User: The target is glutaredoxin from Thermodesulfobacteriota.

Target sequence: MQPSDIKLYALSTCSHCRNCKEFLAQCGFEYDCVDVDRLEPGERRQVLEEIKNINPNLSFPTLVIGDKVVIGFKKEEIQEILNSR

Starting minibinder: NEDERKIRRFKKLMREHKKFKKAVENGELSKEEIRKKKDYLKKEAEKIDFEFLERLADEGMKNGNKEYQNFPGLYLAIVDDLEEIKEKYIDN

Predicted structure:
Amino acid sequence: MQPSDIKLYALSTCSHCRNCKEFLAQCGFEYDCVDVDRLEPGERRQVLEEIKNINPNLSFPTLVIGDKVVIGFKKEEIQEILNSR
Amino acid sequence: NEDERKIRRFKKLMREHKKFKKAVENGELSKEEIRKKKDYLKKEAEKIDFEFLERLADEGMKNGNKEYQNFPGLYLAIVDDLEEIKEKYIDN
């Protein structure tokens, strides 16, 4: 069982987050998605702190690929990172 | 206009929550004062149009305007913080 190195922090109703999910799925990448607005409050507090450490603006989507972070849905940047893996 | 009013309402909630959190952390409030202020802020949070905050953040992401990009995340953090304060200082 191999964990994915792609993690997406999202809001379930966010349009940019939906576009990011569609792009990753269209390209066939497996990824872990956390819909932060659907988390229980205790877990959500912890996840929001994790996000602040990698994205101090606390904006969505926040995408982590390995050790790289992409803030917002930046299709070209995401493709460059994925192609260079 | 109505968008400006919604923004002002959320900014007010942010300011009031920050003051409340600091007062709680500094031991400045009795248990009853904490309960009353938490209830007030919870009611004020319920008046916030979360979908509007999401749309505002989406526009900010598109335009590069960082002012509003974190509003949905900040709202969720405020709601969760009020629940933590209830659990820690009221329900025990």

Expert: All structures and effects discussed here come from computation, not from experimental measurement.

User: With the starting design as the reference, what do the binder mutations D58->L and N70->R do together?

Expert: D58, in helix 3, hydrogen-bonds to the target's S15 and H16 and rests against H16, while N70, in helix 4, lies against the target's N57 and L58. The variant ranks worse and is set aside. L58 of the binder still touches H16 but makes no hydrogen bonds, R70 touches only N57, and the binder's Q69 loses its bond to N57. The missing polar contacts may explain the drop, though neither mutation is isolated.

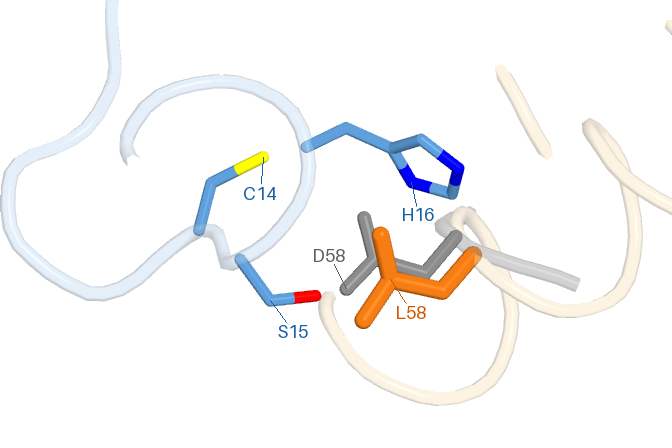
D58->L beside target C14, S15 and H16, with the old side chain gray, the new one orange and target residues blue. In every panel, a dashed line is a polar contact in that particular model; only those that persist from model to model count as bonds in the text.

User: What about K66->Q?

Expert: K66, in helix 4, only grazes the target's N57. Predicted binding is essentially unchanged, so the reference stays. Q66 has no lasting contact with the target, which suggests that this position contributes little here.

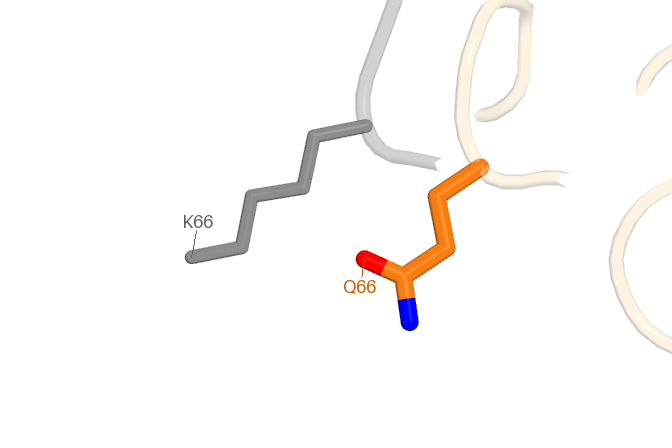
K66->Q, with no target residue near enough to be drawn.

User: And L76->I?

Expert: L76, in helix 4, sits against the target's D37 and R44. The predicted effect is negative. I76 touches the same pair, but the binder's Q69, N70 and D80 lose contacts with target N57, L58 and P41, respectively. Isoleucine branches close to the backbone, which may shift how the helix is seated.

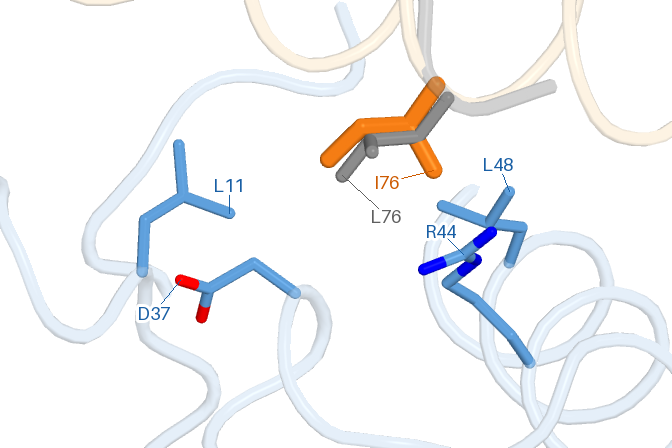
L76->I among target L11, D37, R44 and L48.

User: How does D58->Y fare?

Expert: D58 supplies the hydrogen bonds to target S15 and H16. With tyrosine, predicted binding is reduced. The variant cannot be placed reliably, so its contacts are unknown. A short polar side chain probably suits this spot, which also fits the earlier leucine result.

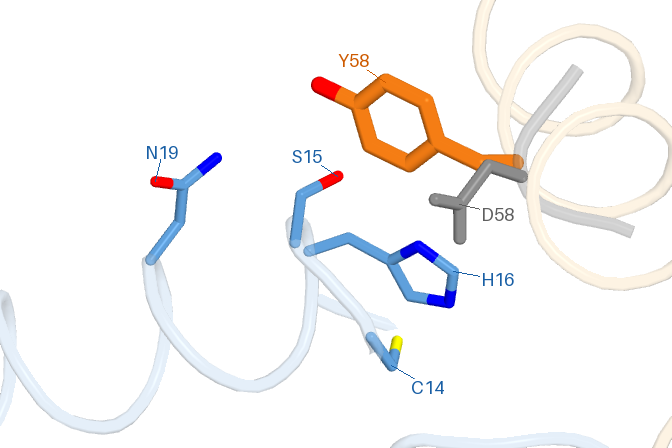
D58->Y near target C14, S15, H16 and N19.

User: What happens with E54->N?

Expert: E54, in helix 3, hydrogen-bonds to T13 in a target loop. The variant ranks about level with the reference and is not kept. N54 makes the same bond, so that contact apparently needs no negative charge.

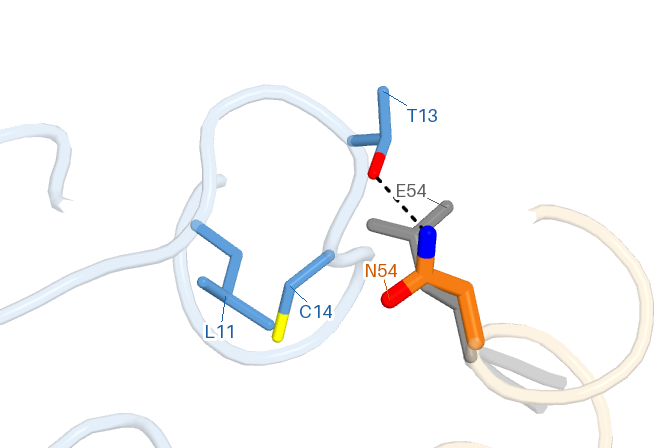
E54->N beside target L11, T13 and C14.

User: What about L76->Y?

Expert: The leucine contacts target D37 and R44. Predicted binding is improved, and this variant becomes the reference. Y76 keeps both partners and also reaches target L11. The binder's D58 gains a hydrogen bond to H16, and its K66 and N70 gain bonds to N57, although N70 leaves target L58 and the binder's P72 loses its packing against L11. The larger aromatic ring likely covers this patch more fully.

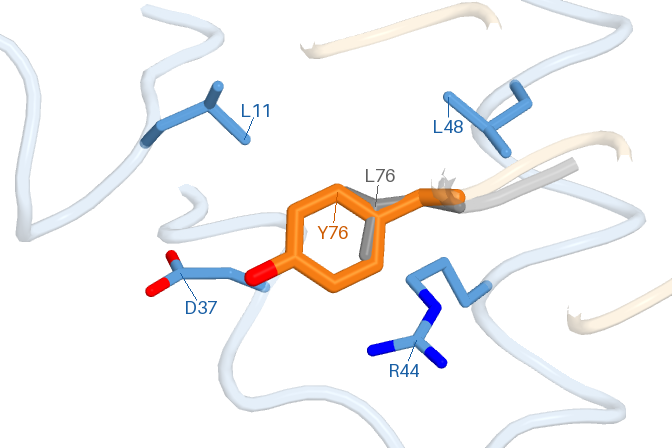
L76->Y among target L11, D37, R44 and L48.

User: And N70->F with L74->I?

Expert: N70 now hydrogen-bonds to the target's N57, including its backbone, while L74, also in helix 4, just brushes target L58. The pair ranks far worse. No dependable model of the complex emerges. Phenylalanine cannot make asparagine's hydrogen bonds, but either mutation could be responsible.

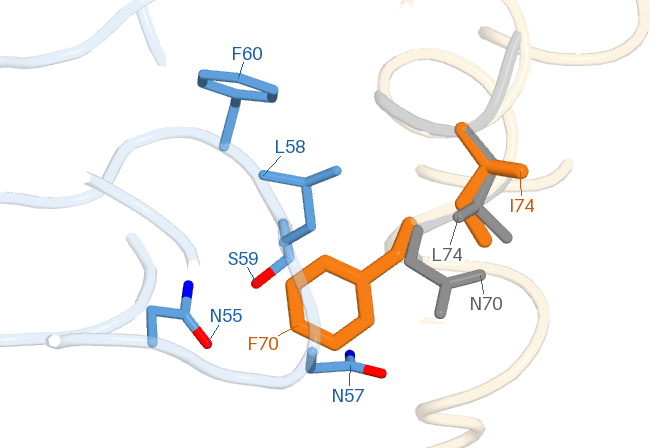
N70->F and L74->I, overlaid on the earlier design's pose, near target N57, L58, S59 and F60.

User: What does E54->Q do?

Expert: E54 hydrogen-bonds to target T13 and leans against it. The mutation is predicted to stabilize the complex greatly, and the reference now carries Q54 and Y76. Q54 keeps the T13 contacts and adds target C14, and the binder's F50 settles against T13, although the hydrogen bonds gained with Y76 disappear. Since asparagine made no real difference, removing the charge is probably not enough, and glutamine's longer reach may matter too. That comparison is imperfect, because the asparagine variant lacks Y76.

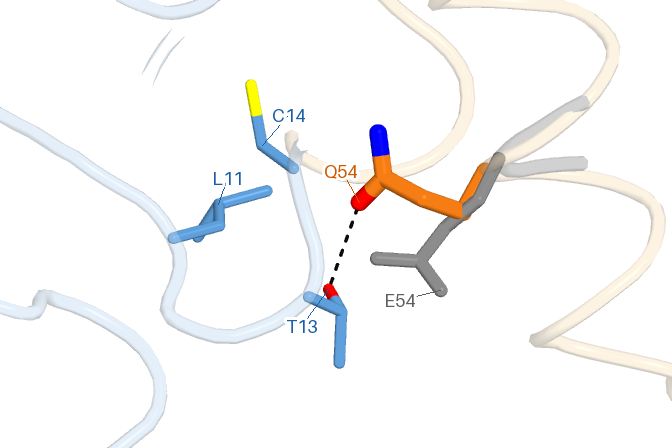
E54->Q beside target L11, T13 and C14.

User: How does Y76->D compare?

Expert: Y76 spans target L11, D37 and R44. Predicted binding is sharply reduced. The bound arrangement is uncertain, but aspartate would remove the ring's broad surface and put a negative charge near D37.

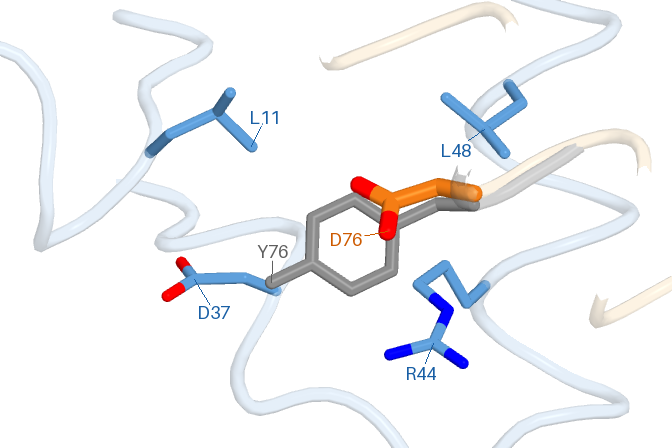
Y76->D, overlaid on the earlier design's pose, among target L11, D37, R44 and L48.

User: And Y76->N?

Expert: This replaces the same ring over target L11, D37 and R44. It too ranks far worse, with no trustworthy placement. Asparagine is neutral, so lost bulk and nonpolar surface seem a better common explanation than charge repulsion.

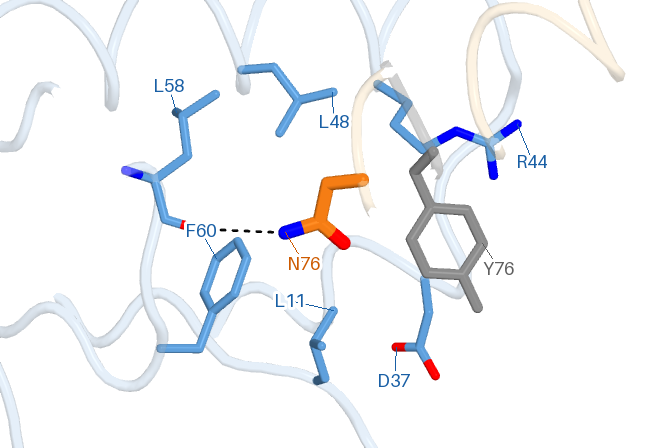
Y76->N with target L11, D37, R44, L48, L58 and F60.

User: What about F50->H?

Expert: F50, in helix 3, rests against target T13. The predicted effect is strongly negative. H50 makes no persistent target contact, and the binder's M61 parts from target G72, although D58 gains a bond to the backbone of S15. The smaller, more polar ring is probably a poorer partner for threonine's methyl group.

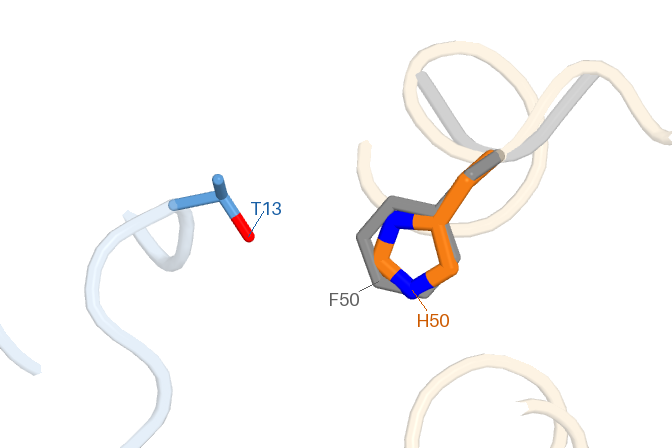
F50->H beside target T13.

User: What happens with N70->G and Y76->L?

Expert: N70 hydrogen-bonds to target N57, and Y76 covers target L11, D37 and R44. Predicted binding is about the same, and the reference holds. L76 gives up L11, G70 only skims target N57, L58 and S59, and the binder's K62 and K66 pick up contacts with H16 and N57, respectively. Since tyrosine outranks leucine in the earlier comparison, glycine may compensate by letting the binder settle differently.

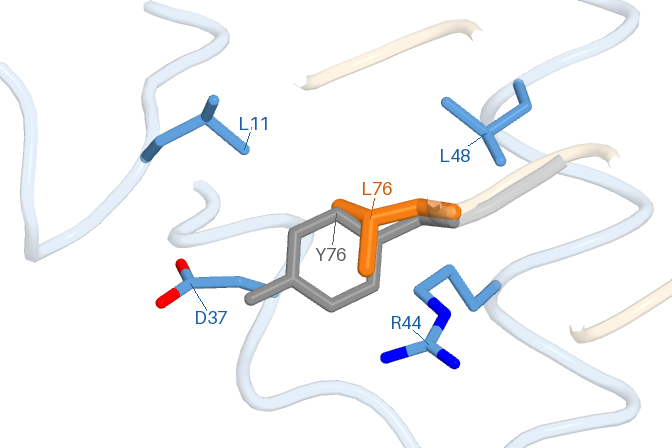
Y76->L among target L11, D37, R44 and L48.

User: How does G73->M fare?

Expert: G73, in helix 4, lies at the edge of contact with target L48, L58 and F60. Methionine is predicted to destabilize the complex severely. M73 reaches target L11, V36, L48 and F60, but the binder's Y76 loses L11 and its D80 no longer nestles against R44. The added bulk plausibly wedges the helix out of position, so new hydrophobic contacts come at the expense of existing ones.

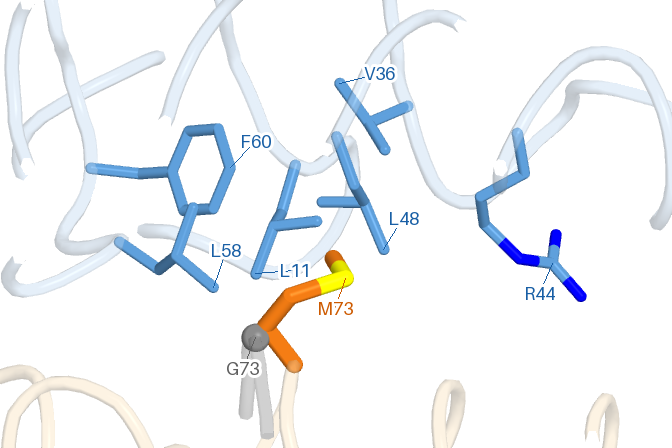
G73->M among target L11, V36, R44, L48, L58 and F60.

User: And Y76->L with E84->V?

Expert: Y76 lies over target L11, D37 and R44, and E84, further along helix 4, forms a salt bridge with target R45. This variant ranks far worse. L76 misses L11, and V84 touches R45 without pairing charges. In helix 3, F50 loses its contact with target T13, Q54 its hydrogen bond to T13, and M61 its contact with G72. The cost seems spread across the interface and cannot be assigned to one mutation.

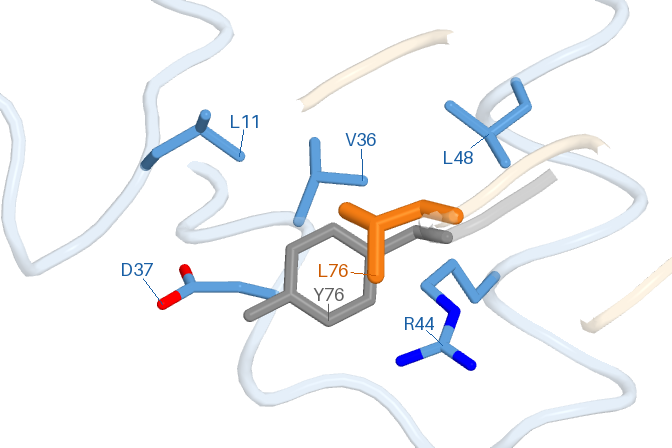
Y76->L with target L11, V36, D37, R44 and L48.

User: What does P72->W do?

Expert: P72, in helix 4, makes only glancing contact with target L11. Predicted binding is greatly reduced. The model gives no reliable arrangement to inspect, but tryptophan may be too large for the space.

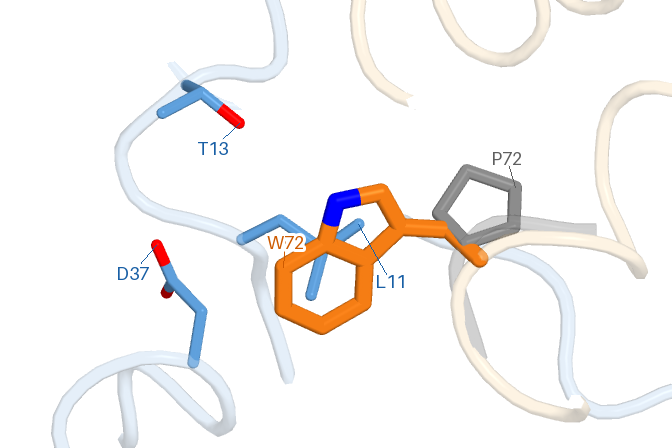
P72->W near target L11, T13 and D37.

User: What about Y76->R?

Expert: The tyrosine's partners are target L11, D37 and R44. The predicted effect is large and negative, and the binder's placement is unresolved. Arginine could in principle pair with D37, but it would also sit near the positive R44, and its flexible chain is probably a poor substitute for a ring.

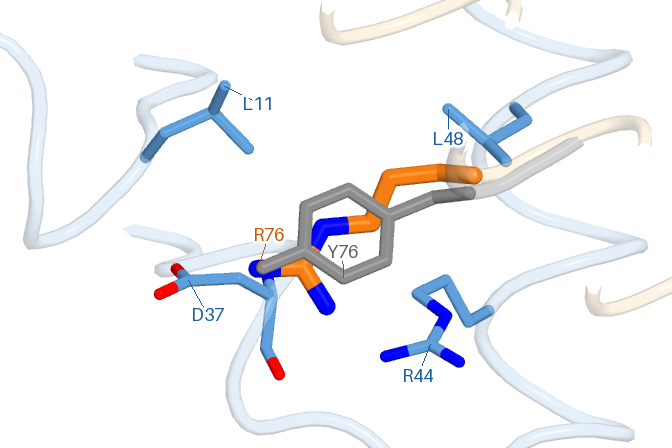
Y76->R, overlaid on the earlier design's pose, among target L11, D37, R44 and L48.

User: How do Q69->R and Y76->L do together?

Expert: Q69, in helix 4, lightly touches target N57, L58 and S59, while Y76 meets target L11, D37 and R44. The combination ranks far below the reference. R69 lies against S59, and L76 again misses L11. The binder's F50 and M61 also lose target T13 and G72, as in the variant with V84. A loosened helix 3 may contribute, though the mutations' separate roles are unclear.

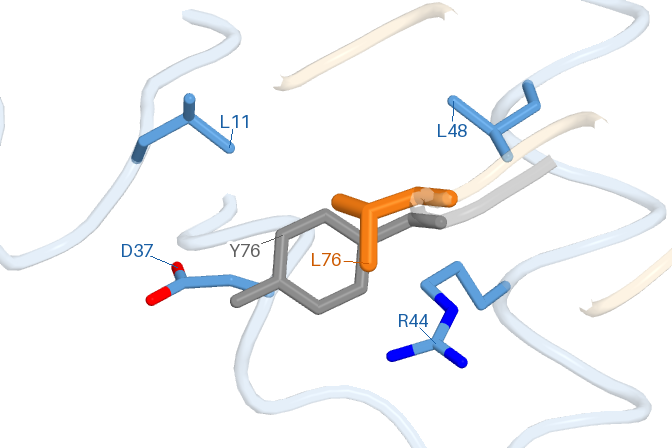
Y76->L beside target L11, D37, R44 and L48.

User: And N70->D with D80->E?

Expert: N70 hydrogen-bonds to target N57, and D80, in helix 4, sits against target P41 and R44 and forms a salt bridge with R44. The pair is predicted to destabilize the complex markedly. Without a credible bound structure, contacts cannot explain why. Both changes look conservative, but one adds a charge and the other lengthens a salt-bridging side chain.

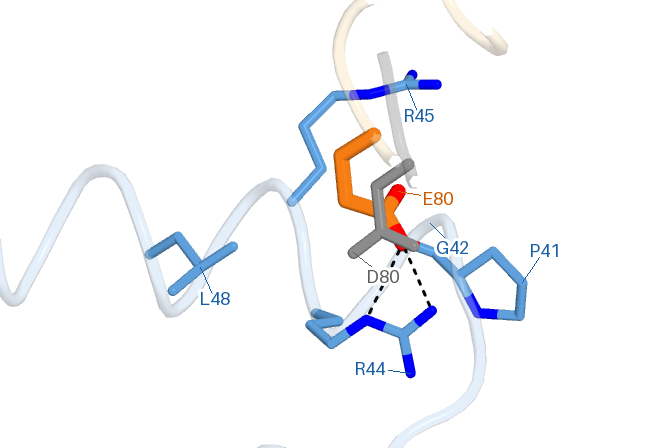
D80->E near target P41, R44, R45 and L48.

User: What happens with N70->R and E84->Y?

Expert: N70 has its hydrogen bond to target N57, and E84 its salt bridge to target R45. The predicted effect is positive, making this the new reference. R70 lies against N57 and Y84 against R45, without those polar links. The binder's K62 gains contact with target H16 and K66 a backbone hydrogen bond with N57, while its K21 comes near the like-charged R45. An aromatic ring against arginine may make up for the salt bridge. Neither mutation is tested alone, however, and R70 also appears in the lower-ranked variant with D58->L.

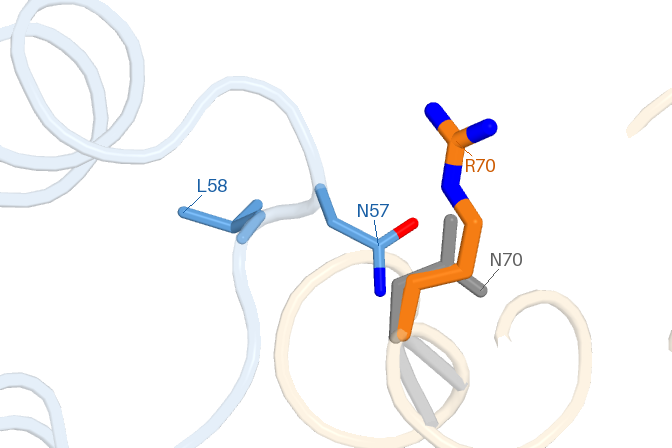
N70->R beside target N57 and L58.

User: Which design ranks best overall?

Expert: The one carrying E54->Q, N70->R, L76->Y and E84->Y. It ranks far better than the start, and its interface is predicted with confidence.

Final sequence: NEDERKIRRFKKLMREHKKFKKAVENGELSKEEIRKKKDYLKKEAEKIDFEFLQRLADEGMKNGNKEYQRFPGLYYAIVDDLEYIKEKYIDN

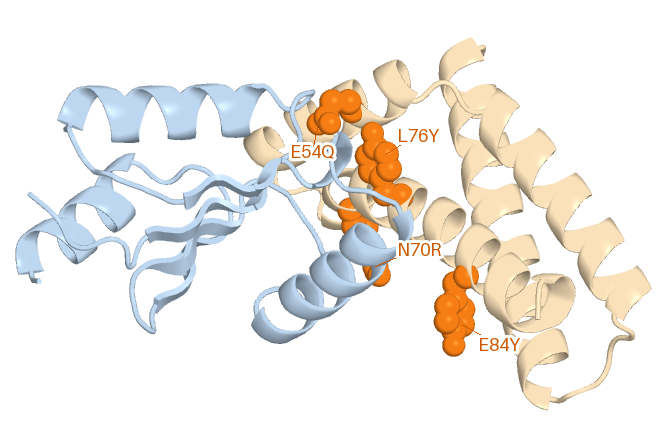
The whole final complex, with the target pale blue, the binder pale orange and side chains that differ from the start as orange spheres.

User: What does this target want from a binder?

Expert: The predictions favor an interface carried by binder helices 3 and 4. On helix 3, they favor phenylalanine at 50 against target T13, a long neutral amide at 54 reaching T13 and C14, and a short hydrogen-bonding aspartate at 58 for S15 and H16. The binder's M61 and K62 add packing around H16.

On helix 4, they favor tyrosine at 76 across target L11, D37 and R44, with glycine kept at 73 and proline at 72. The binder's K66, Q69 and R70 gather around target N57, and its D80 and D81 form salt bridges with target R44 and R45, respectively. Tyrosine at 84, against R45, is supported only in combination with arginine at 70.

The predictions disfavor charged or small polar residues at 76, as well as isoleucine there, histidine at 50, and bulky replacements at 58, 72 or 73. Leucine at 76 keeps pace with tyrosine only alongside glycine at 70. Added bulk appears to help when it extends the contact surface while leaving both helices seated.